Side chain changes in a minibinder against a winged helix-turn-helix regulator

The target, a bacterial winged helix-turn-helix transcriptional regulator: MKNAIEFNPYSKACPSREVLGEVGNLWSVLIIVSLSDGPLRFGQLQSRIEGISNRMLTQTLRNLERDGLILRTQLPEVPPRVEYSLTDLGTHMLKPLSQVEKWVLQYMPQIMENREKYDAIVAE

The starting binder, 68 residues long: SLPMTLEETIDAFLSFYSLYFLAFGRDIDDADEQAALAAFEEKYLAGWSPEDREEALRALREYLEAHR

The predicted pose of the binder on its target:
């Protein structure tokens, strides 16, 4: 048996592909960034992330927890109270995600101008 | 002695919702969400007055519908 496994996201079967997909997933990005200032509950995440359904939030949180990017903490309350926070690994992912977000916000005016030019050509 | 506010009840239900579906192996549908609501009511609202229970359930149903 070899001592190391080599990951290649250009290979269809490689599991690193799923993790790379999380970087491009709107809901995963917004959840990770939302948790940067501390733990949040399910309802707080939903309120911050306009348009996410309960089902999509549940599925996305499961995927992030499965990858070890977030921690789910059940507090000792009745009824139960559950909070989500970044793990150490999730905090390391925050930096590249925040850089992508910054790029988007910085260049949105140019992107909107390019869209207008394109839409005008296609409408001709 | 006093029941939770509606906002606190919704928050508690959503924590329960996340736990209820934690190991769910298929897509959540409307019937699954109604089952989660019924389980929450039985477990955590059973001691409430009928009036308070009905008000809470109405708010929770509206919340589920709004966030489909």
């Amino acid at each position: 048996m070899k001592n190391a496994i080599e990951f290649n996201p250009y290979s269809k079967a490689c599991p690193s592909r799923e993790v790379l997909g999380e970087v491009g997933n709107l809901w995963s990005v917004l959840i990770i960034v939302s948790l940067s200032d501390g733990p949040l509950r399910f309802g707080q995440l939903q309120s911050r992330i306009e348009g996410i359904s309960n089902r999509m939030l549940t599925q996305t949180l499961r995927n992030l927890e499965r990858d070890g990017l977030i921690l789910r903490t059940q507090l000792p309350e009745v009824p139960p109270r559950v909070e989500y926070s970044l793990t150490d690994l999730g905090t390391h992912m925050l930096k590249p995600l925040s850089q992508v977000e910054k790029w988007v916000l910085q260049y949105m005016p140019q992107i909107m101008e390019n869209r207008e030019k394109y839409d005008a050509i296609v409408a001709e | 002695s006093l029941p939770m506010t509606l906002e606190e009840t919704i928050d508690a239900f959503l924590s329960f919702y996340s736990l209820y579906f934690l190991a769910f192996g298929r897509d959540i549908d409307d019937a699954d969400e109604q089952a989660a609501l019924a389980a929450f009511e039985e477990k955590y609202l059973a001691g409430w007055s009928p009036e308070d229970r009905e008000e809470a359930l109405r708010a929770l149903r509206e919340y589920l519908e709004a966030h489909r």

The site spans a helical face of the target, including F42, Q46, N54, R55, T58 and R62, and a strand-and-loop region running from R72 to Y84. It is rich in arginine, with R41 in a loop beside F42. The binder's first helix lies against F42 and V82, its second reaches R55 and the loop holding P79, and its third meets Q46 and N54.

All structures and affinity changes here are computed, not measured. Each variant is built on and compared with the template, the best design so far, which is initially the starting binder. Substitutions are always in the binder.

L14V/D30M is expected to reduce affinity sharply. In the template, L14 in the first helix rests on the target's F42, and D30 in the second forms a salt bridge with the target's R55. Valine has less reach and methionine has no charge, so either could be responsible. The variant has no reliable predicted pose to show which.

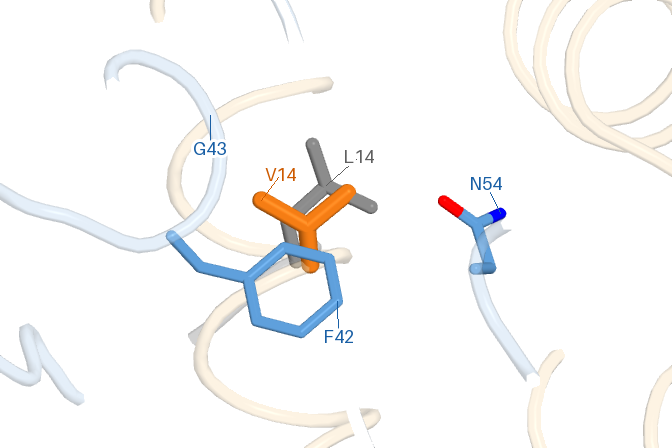
L14V near the target's F42, G43 and N54, with the old side chain in gray, the new one in orange and target residues in blue. In every panel, a dashed line is a polar contact in that particular model; only those that persist from model to model count as bonds in the text.

Y17R lowers the expected affinity. The tyrosine, in the first helix, lies against the target's F42 and N54, while arginine trades that packing for a hydrogen bond to T58. The binder's S18 and I28 lose packing too, and new contacts with the target's P80 and R72 apparently do not compensate. A broad ring probably suits this surface better than a flexible, positive chain.

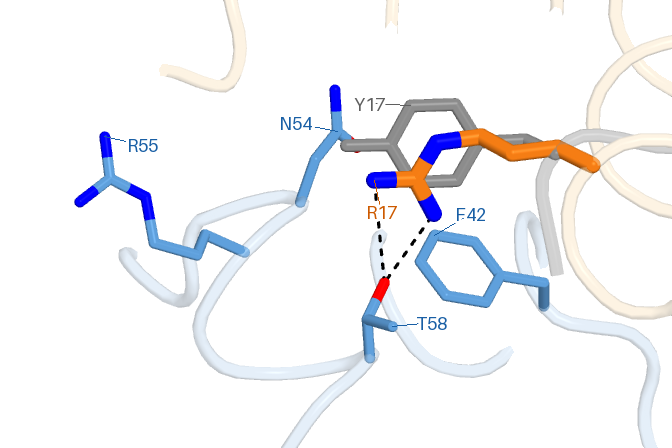
Y17R with the target's F42, N54, R55 and T58.

S15D is expected to enhance affinity. Like serine, aspartate at this first-helix position touches the target's R81 and V82 and hydrogen bonds to the V82 backbone. It also takes over the salt bridge to the target's R41 from the binder's D11. The likely benefit is a better-placed negative charge on a side chain that still fits. This variant becomes the template.

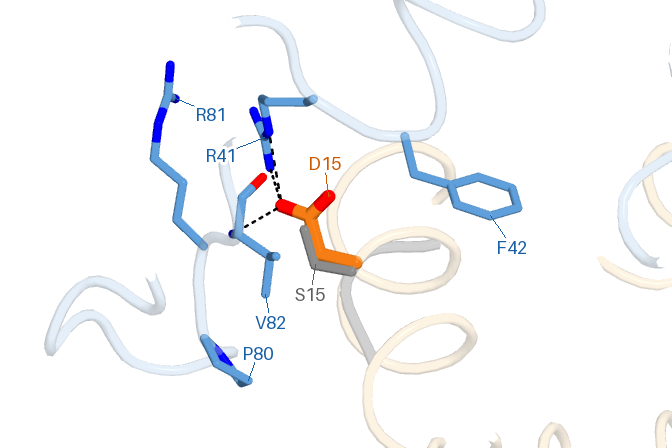
S15D amid the target's R41, F42, P80, R81 and V82.

With L64M, predicted affinity hardly moves. Leucine and methionine both only graze the target's N54 from the third helix, so swapping one hydrophobic chain for the other changes little. The template keeps L64.

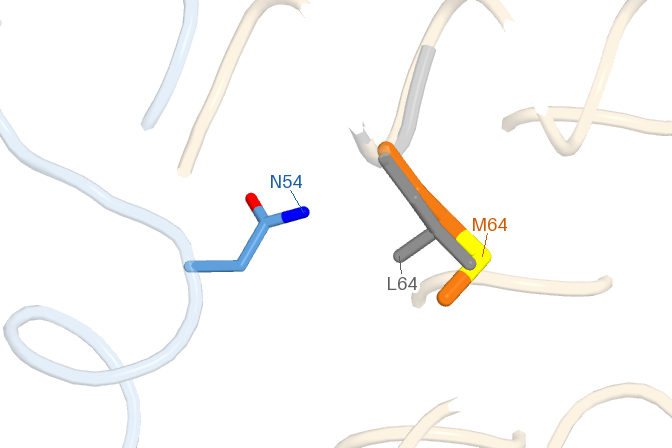
L64M beside the target's N54.

For Y63N/R68K, the prediction is higher affinity. Asparagine in the third helix preserves the tyrosine's hydrogen bond to the target's Q46, and the terminal lysine, like the arginine before it, puts a positive charge near the target's R55. The binder's I28 loses its contact with the target's T58. These contacts do not explain the gain, and neither substitution can be credited alone. Both join D15 in the template.

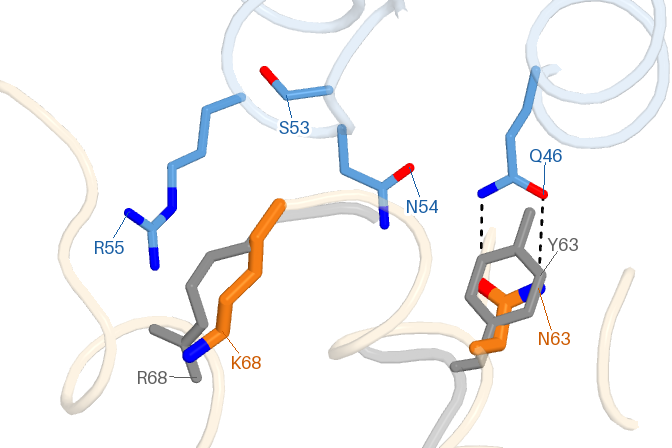
Y63N/R68K with the target's Q46, S53, N54 and R55.

D15L/I28L brings a large drop in expected affinity. No dependable pose emerges, but leucine at 15 cannot supply the salt bridge to the target's R41 or a side chain hydrogen bond to V82. The loop residue I28 lies against the target's R55 and bonds to it through the backbone, an arrangement that different branching might disturb. The two effects cannot be separated.

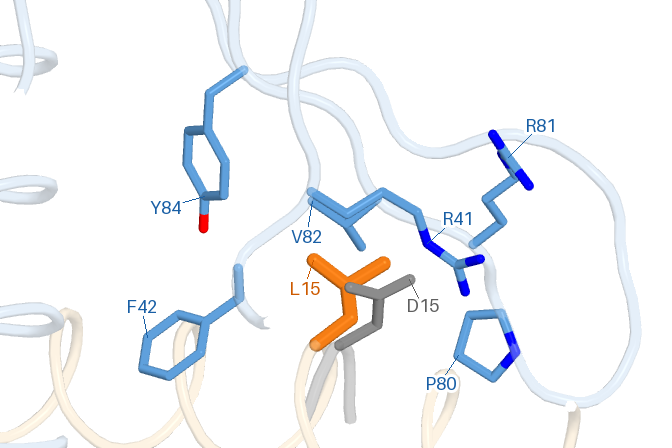
D15L, with the variant laid onto the template's pose, near the target's R41, F42, R81 and V82.

Y44W leaves predicted affinity about where it was. From the second helix, both rings cover the target's V78, P79 and P80, as aromatic faces often do with prolines. Elsewhere, the binder's L19 loses the target's P80 and I28 regains T58. The larger ring offers no evident advantage, and Y44 stays.

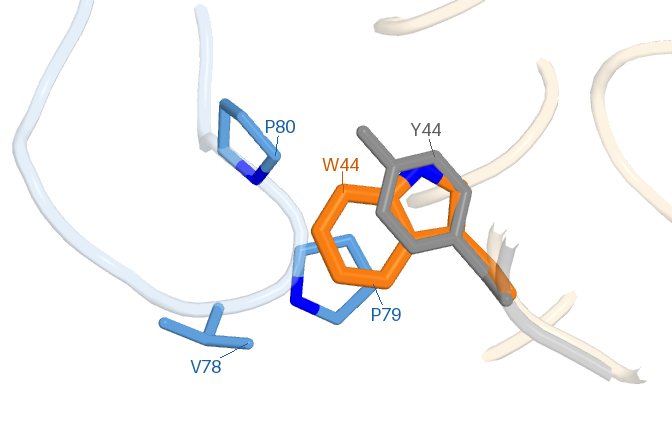
Y44W against the target's V78, P79 and P80.

Y17F/Y44H is expected to reduce affinity. Phenylalanine at 17 still touches the target's N54 but no longer F42, and the smaller, more polar histidine at 44 keeps P79 while losing V78 and P80. Both patches have thinner coverage, and either could account for the decline.

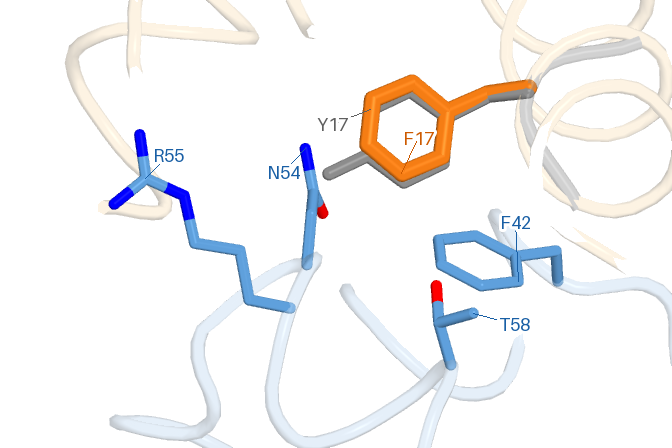
Y17F with the target's F42, N54, R55 and T58.

Predicted affinity falls with D15S. Serine retains the packing on the target's R81 and V82 and the hydrogen bond to the V82 backbone, while the R41 salt bridge passes back to the binder's D11. This reversal supports the inference that position 15 is the better place from which to pair with R41. D15 remains in the template.

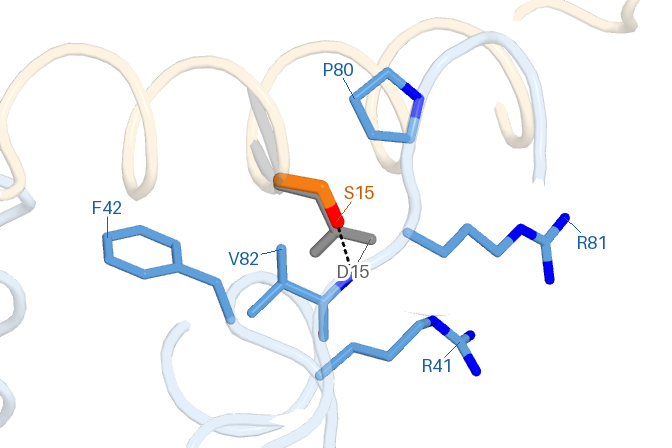
D15S amid the target's R41, F42, P80, R81 and V82.

L64F is predicted to weaken binding. Phenylalanine makes no more than leucine's glancing contact with the target's N54, and the binder's N63 loses its hydrogen bond to Q46, although E33 gains packing on the target's R55. Since methionine is tolerated here, the rigid, bulky ring may be displacing the third helix.

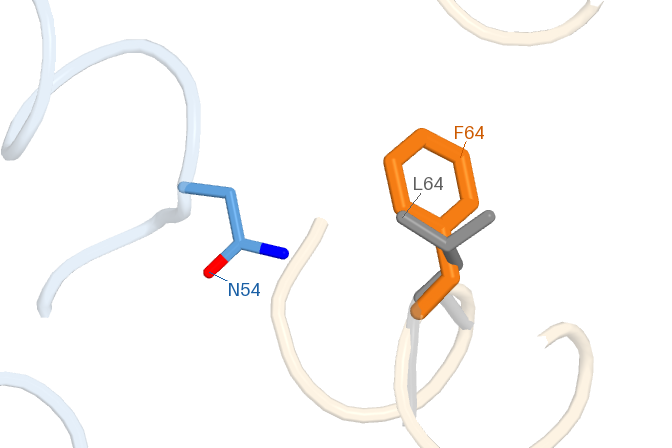
L64F beside the target's N54.

L22S/F24M makes no appreciable difference to expected affinity. Both positions are in the loop after the first helix. Serine gives up leucine's packing on the target's R72 and merely brushes R62 and R72. Methionine keeps the hydrogen bond from position 24 to the target's R62, which uses the binder's backbone and so need not depend on the side chain. The bond between the binder's S18 and the target's Y84 disappears without evident cost. The template is unchanged.

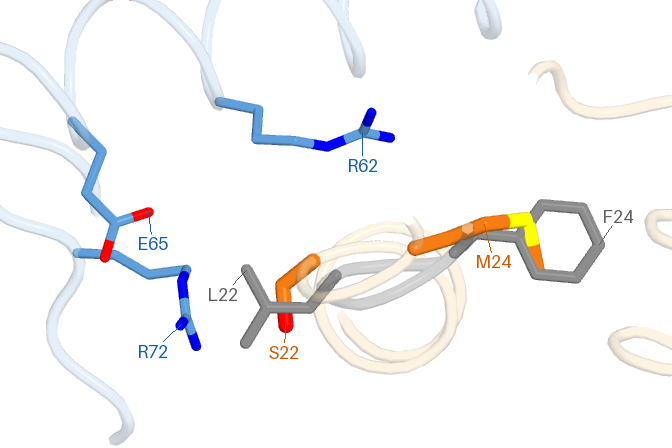
L22S/F24M with the target's R62, E65 and R72.

A12S/E33R is expected to reduce affinity greatly. Serine in the first helix touches the target's P79 just as alanine does. In the second helix, however, E33 forms a salt bridge with the target's R55, and arginine finds no stable partner. The binder's I28 and D30 also lose their hold on R55, and a new salt bridge from its E8 to the target's R41 does not rescue the variant. Charge repulsion at R55 is the likeliest cause, though A12S is not tested alone.

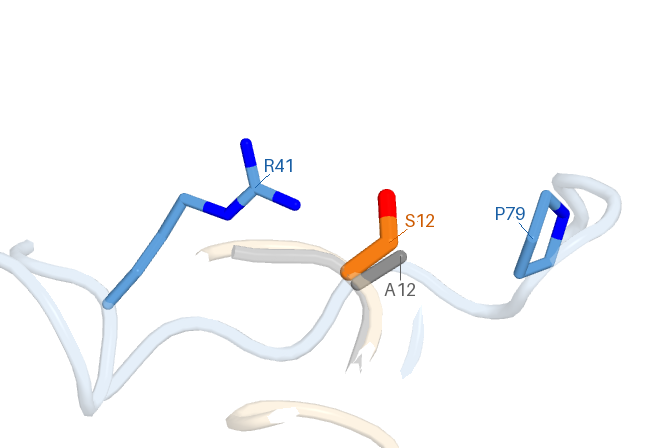
A12S near the target's R41 and P79.

With D15H, predicted affinity falls steeply. Histidine keeps only the packing on the target's V82, losing the R41 salt bridge, the R81 contact and the hydrogen bond to the V82 backbone. The binder's D11 pairs with R41 again, as it does with serine at 15. Serine's milder penalty suggests that small size and the bond to V82 matter in addition to charge.

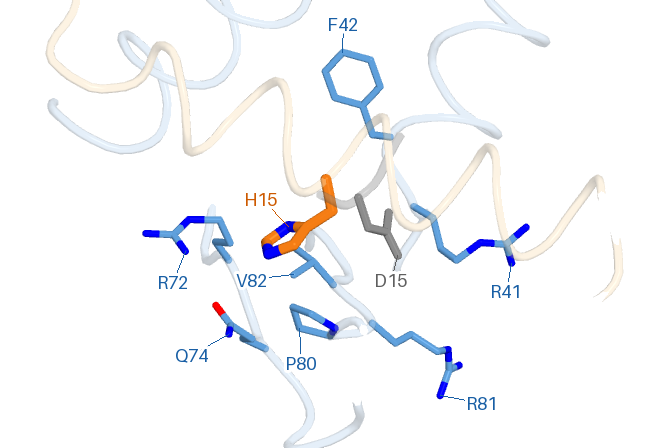
D15H with the target's R41, F42, P80, R81 and V82.

L22A is predicted to bind about as well as the template. Alanine loses the packing on the target's R72, while its backbone hydrogen bonds to R62. The binder's S18 again lets go of the target's Y84, and L14 and I28 pick up the target's G43 and T58, respectively. Small adjustments may offset the shorter side chain, and the substitution is not adopted.

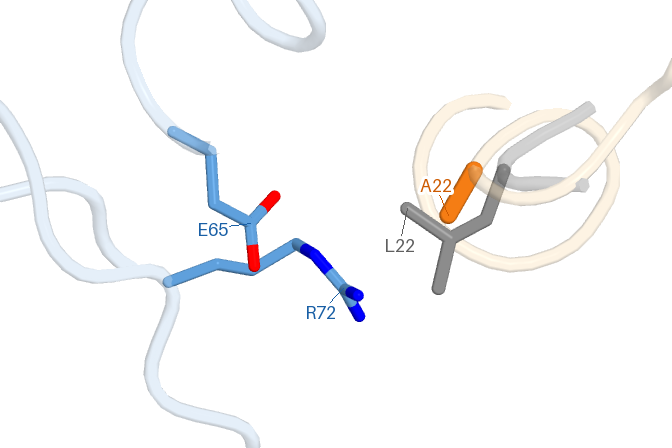
L22A near the target's E65 and R72.

Expected affinity holds steady with D29T/K68R. Loop position 29 only skims the target's R55 as either aspartate or threonine, and position 68 keeps a positive charge near it. Restoring arginine at no clear cost hints that Y63N drove the earlier gain, but the accompanying D29T leaves this uncertain. Neither substitution is kept.

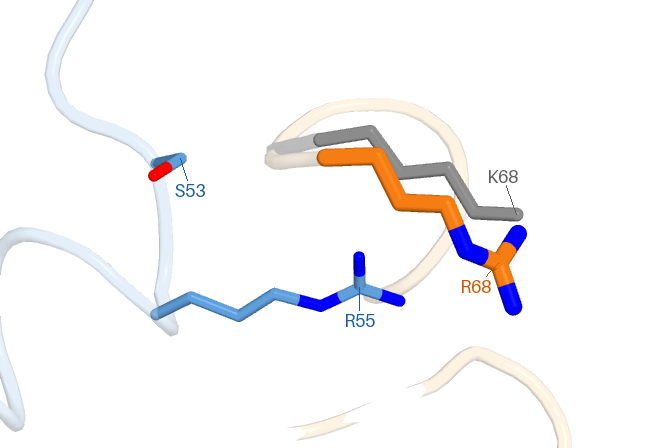
K68R near the target's S53 and R55.

N63H is neutral for predicted affinity. Histidine hydrogen bonds to the target's Q46 as asparagine does, so either compact polar side chain appears to serve. The template retains N63.

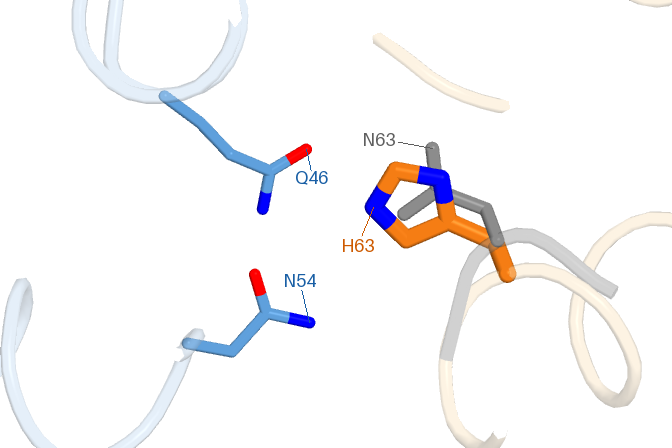
N63H with the target's Q46 and N54.

L22I yields much the same expected affinity as the template. Isoleucine preserves the packing on the target's R72 and adds a backbone hydrogen bond to R62, without a clear benefit. It is not carried forward.

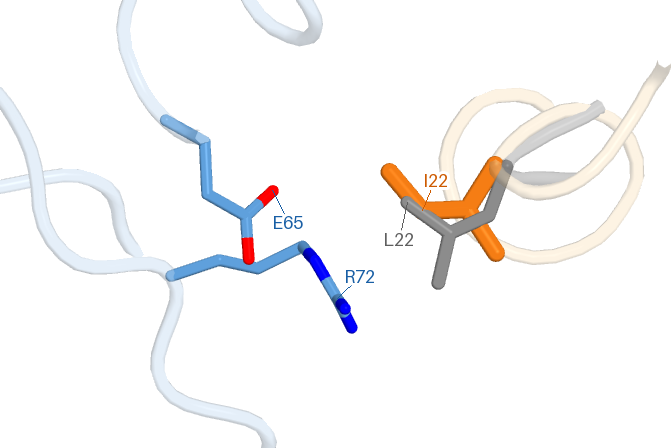
L22I near the target's E65 and R72.

For L22Q, the predicted affinity is essentially unchanged. Glutamine both lies against the target's R72 and hydrogen bonds to it, yet L22 is not displaced from the template. An added hydrogen bond need not help, perhaps because water competes for the same groups.

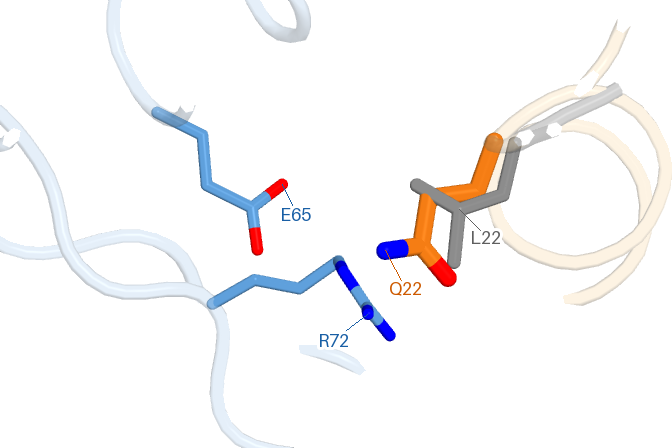
L22Q near the target's E65 and R72.

L19R/I28T is expected to weaken binding severely. L19 in the first helix nestles against the target's Q74, P80 and V82. Arginine loses Q74 and brings a positive charge to an already basic region. Threonine at 28 loses isoleucine's packing and backbone hydrogen bond with the target's R55, leaving only a faint contact. The binder's L22 and F24 also lose the target's R72 and R62, which suggests that the intervening loop shifts. Either substitution could be responsible, and both are left out.

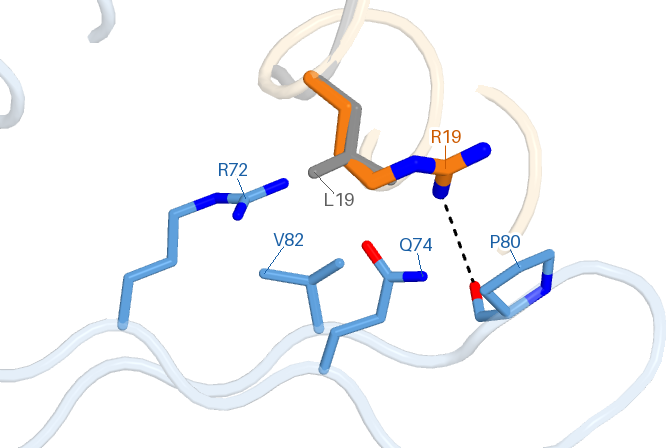
L19R with the target's R72, Q74, P80 and V82.

The best design overall is S15D/Y63N/R68K, with a confidently modelled interface and much higher predicted affinity than the starting binder.

Its sequence: SLPMTLEETIDAFLDFYSLYFLAFGRDIDDADEQAALAAFEEKYLAGWSPEDREEALRALRENLEAHK

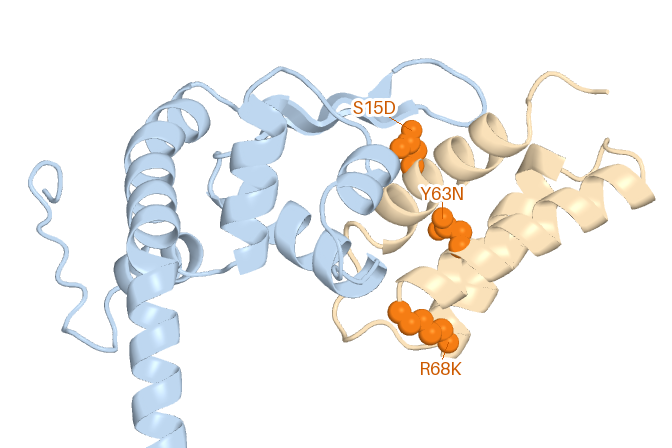
The final complex, with the target in pale blue, the binder in pale orange and the side chains that differ from the start as orange spheres.

Against this target, the predictions favor well-placed acidic side chains among snug hydrophobic contacts. The clearest preference is for aspartate at binder position 15, where it pairs with the target's R41 and bonds to the V82 backbone. They also favor keeping D30, E33 and I28 around the target's R55, and L14 and L19 against its F42 and V82, although these positions are changed only in paired substitutions. Tyrosine suits position 17 over the target's F42 and N54, tyrosine or tryptophan suits 44 over its proline-rich loop, and asparagine or histidine suits 63 opposite its Q46.

Binder position 22 accepts small, polar and hydrophobic side chains with little predicted effect, and the changes tried at 24 and 29 are tolerated. The predictions argue against a bulky or uncharged residue at 15, phenylalanine at 64 and arginine at 17. With less certainty, they also disfavor arginine at 19 or 33 and anything that loosens the binder's hold on the target's R55.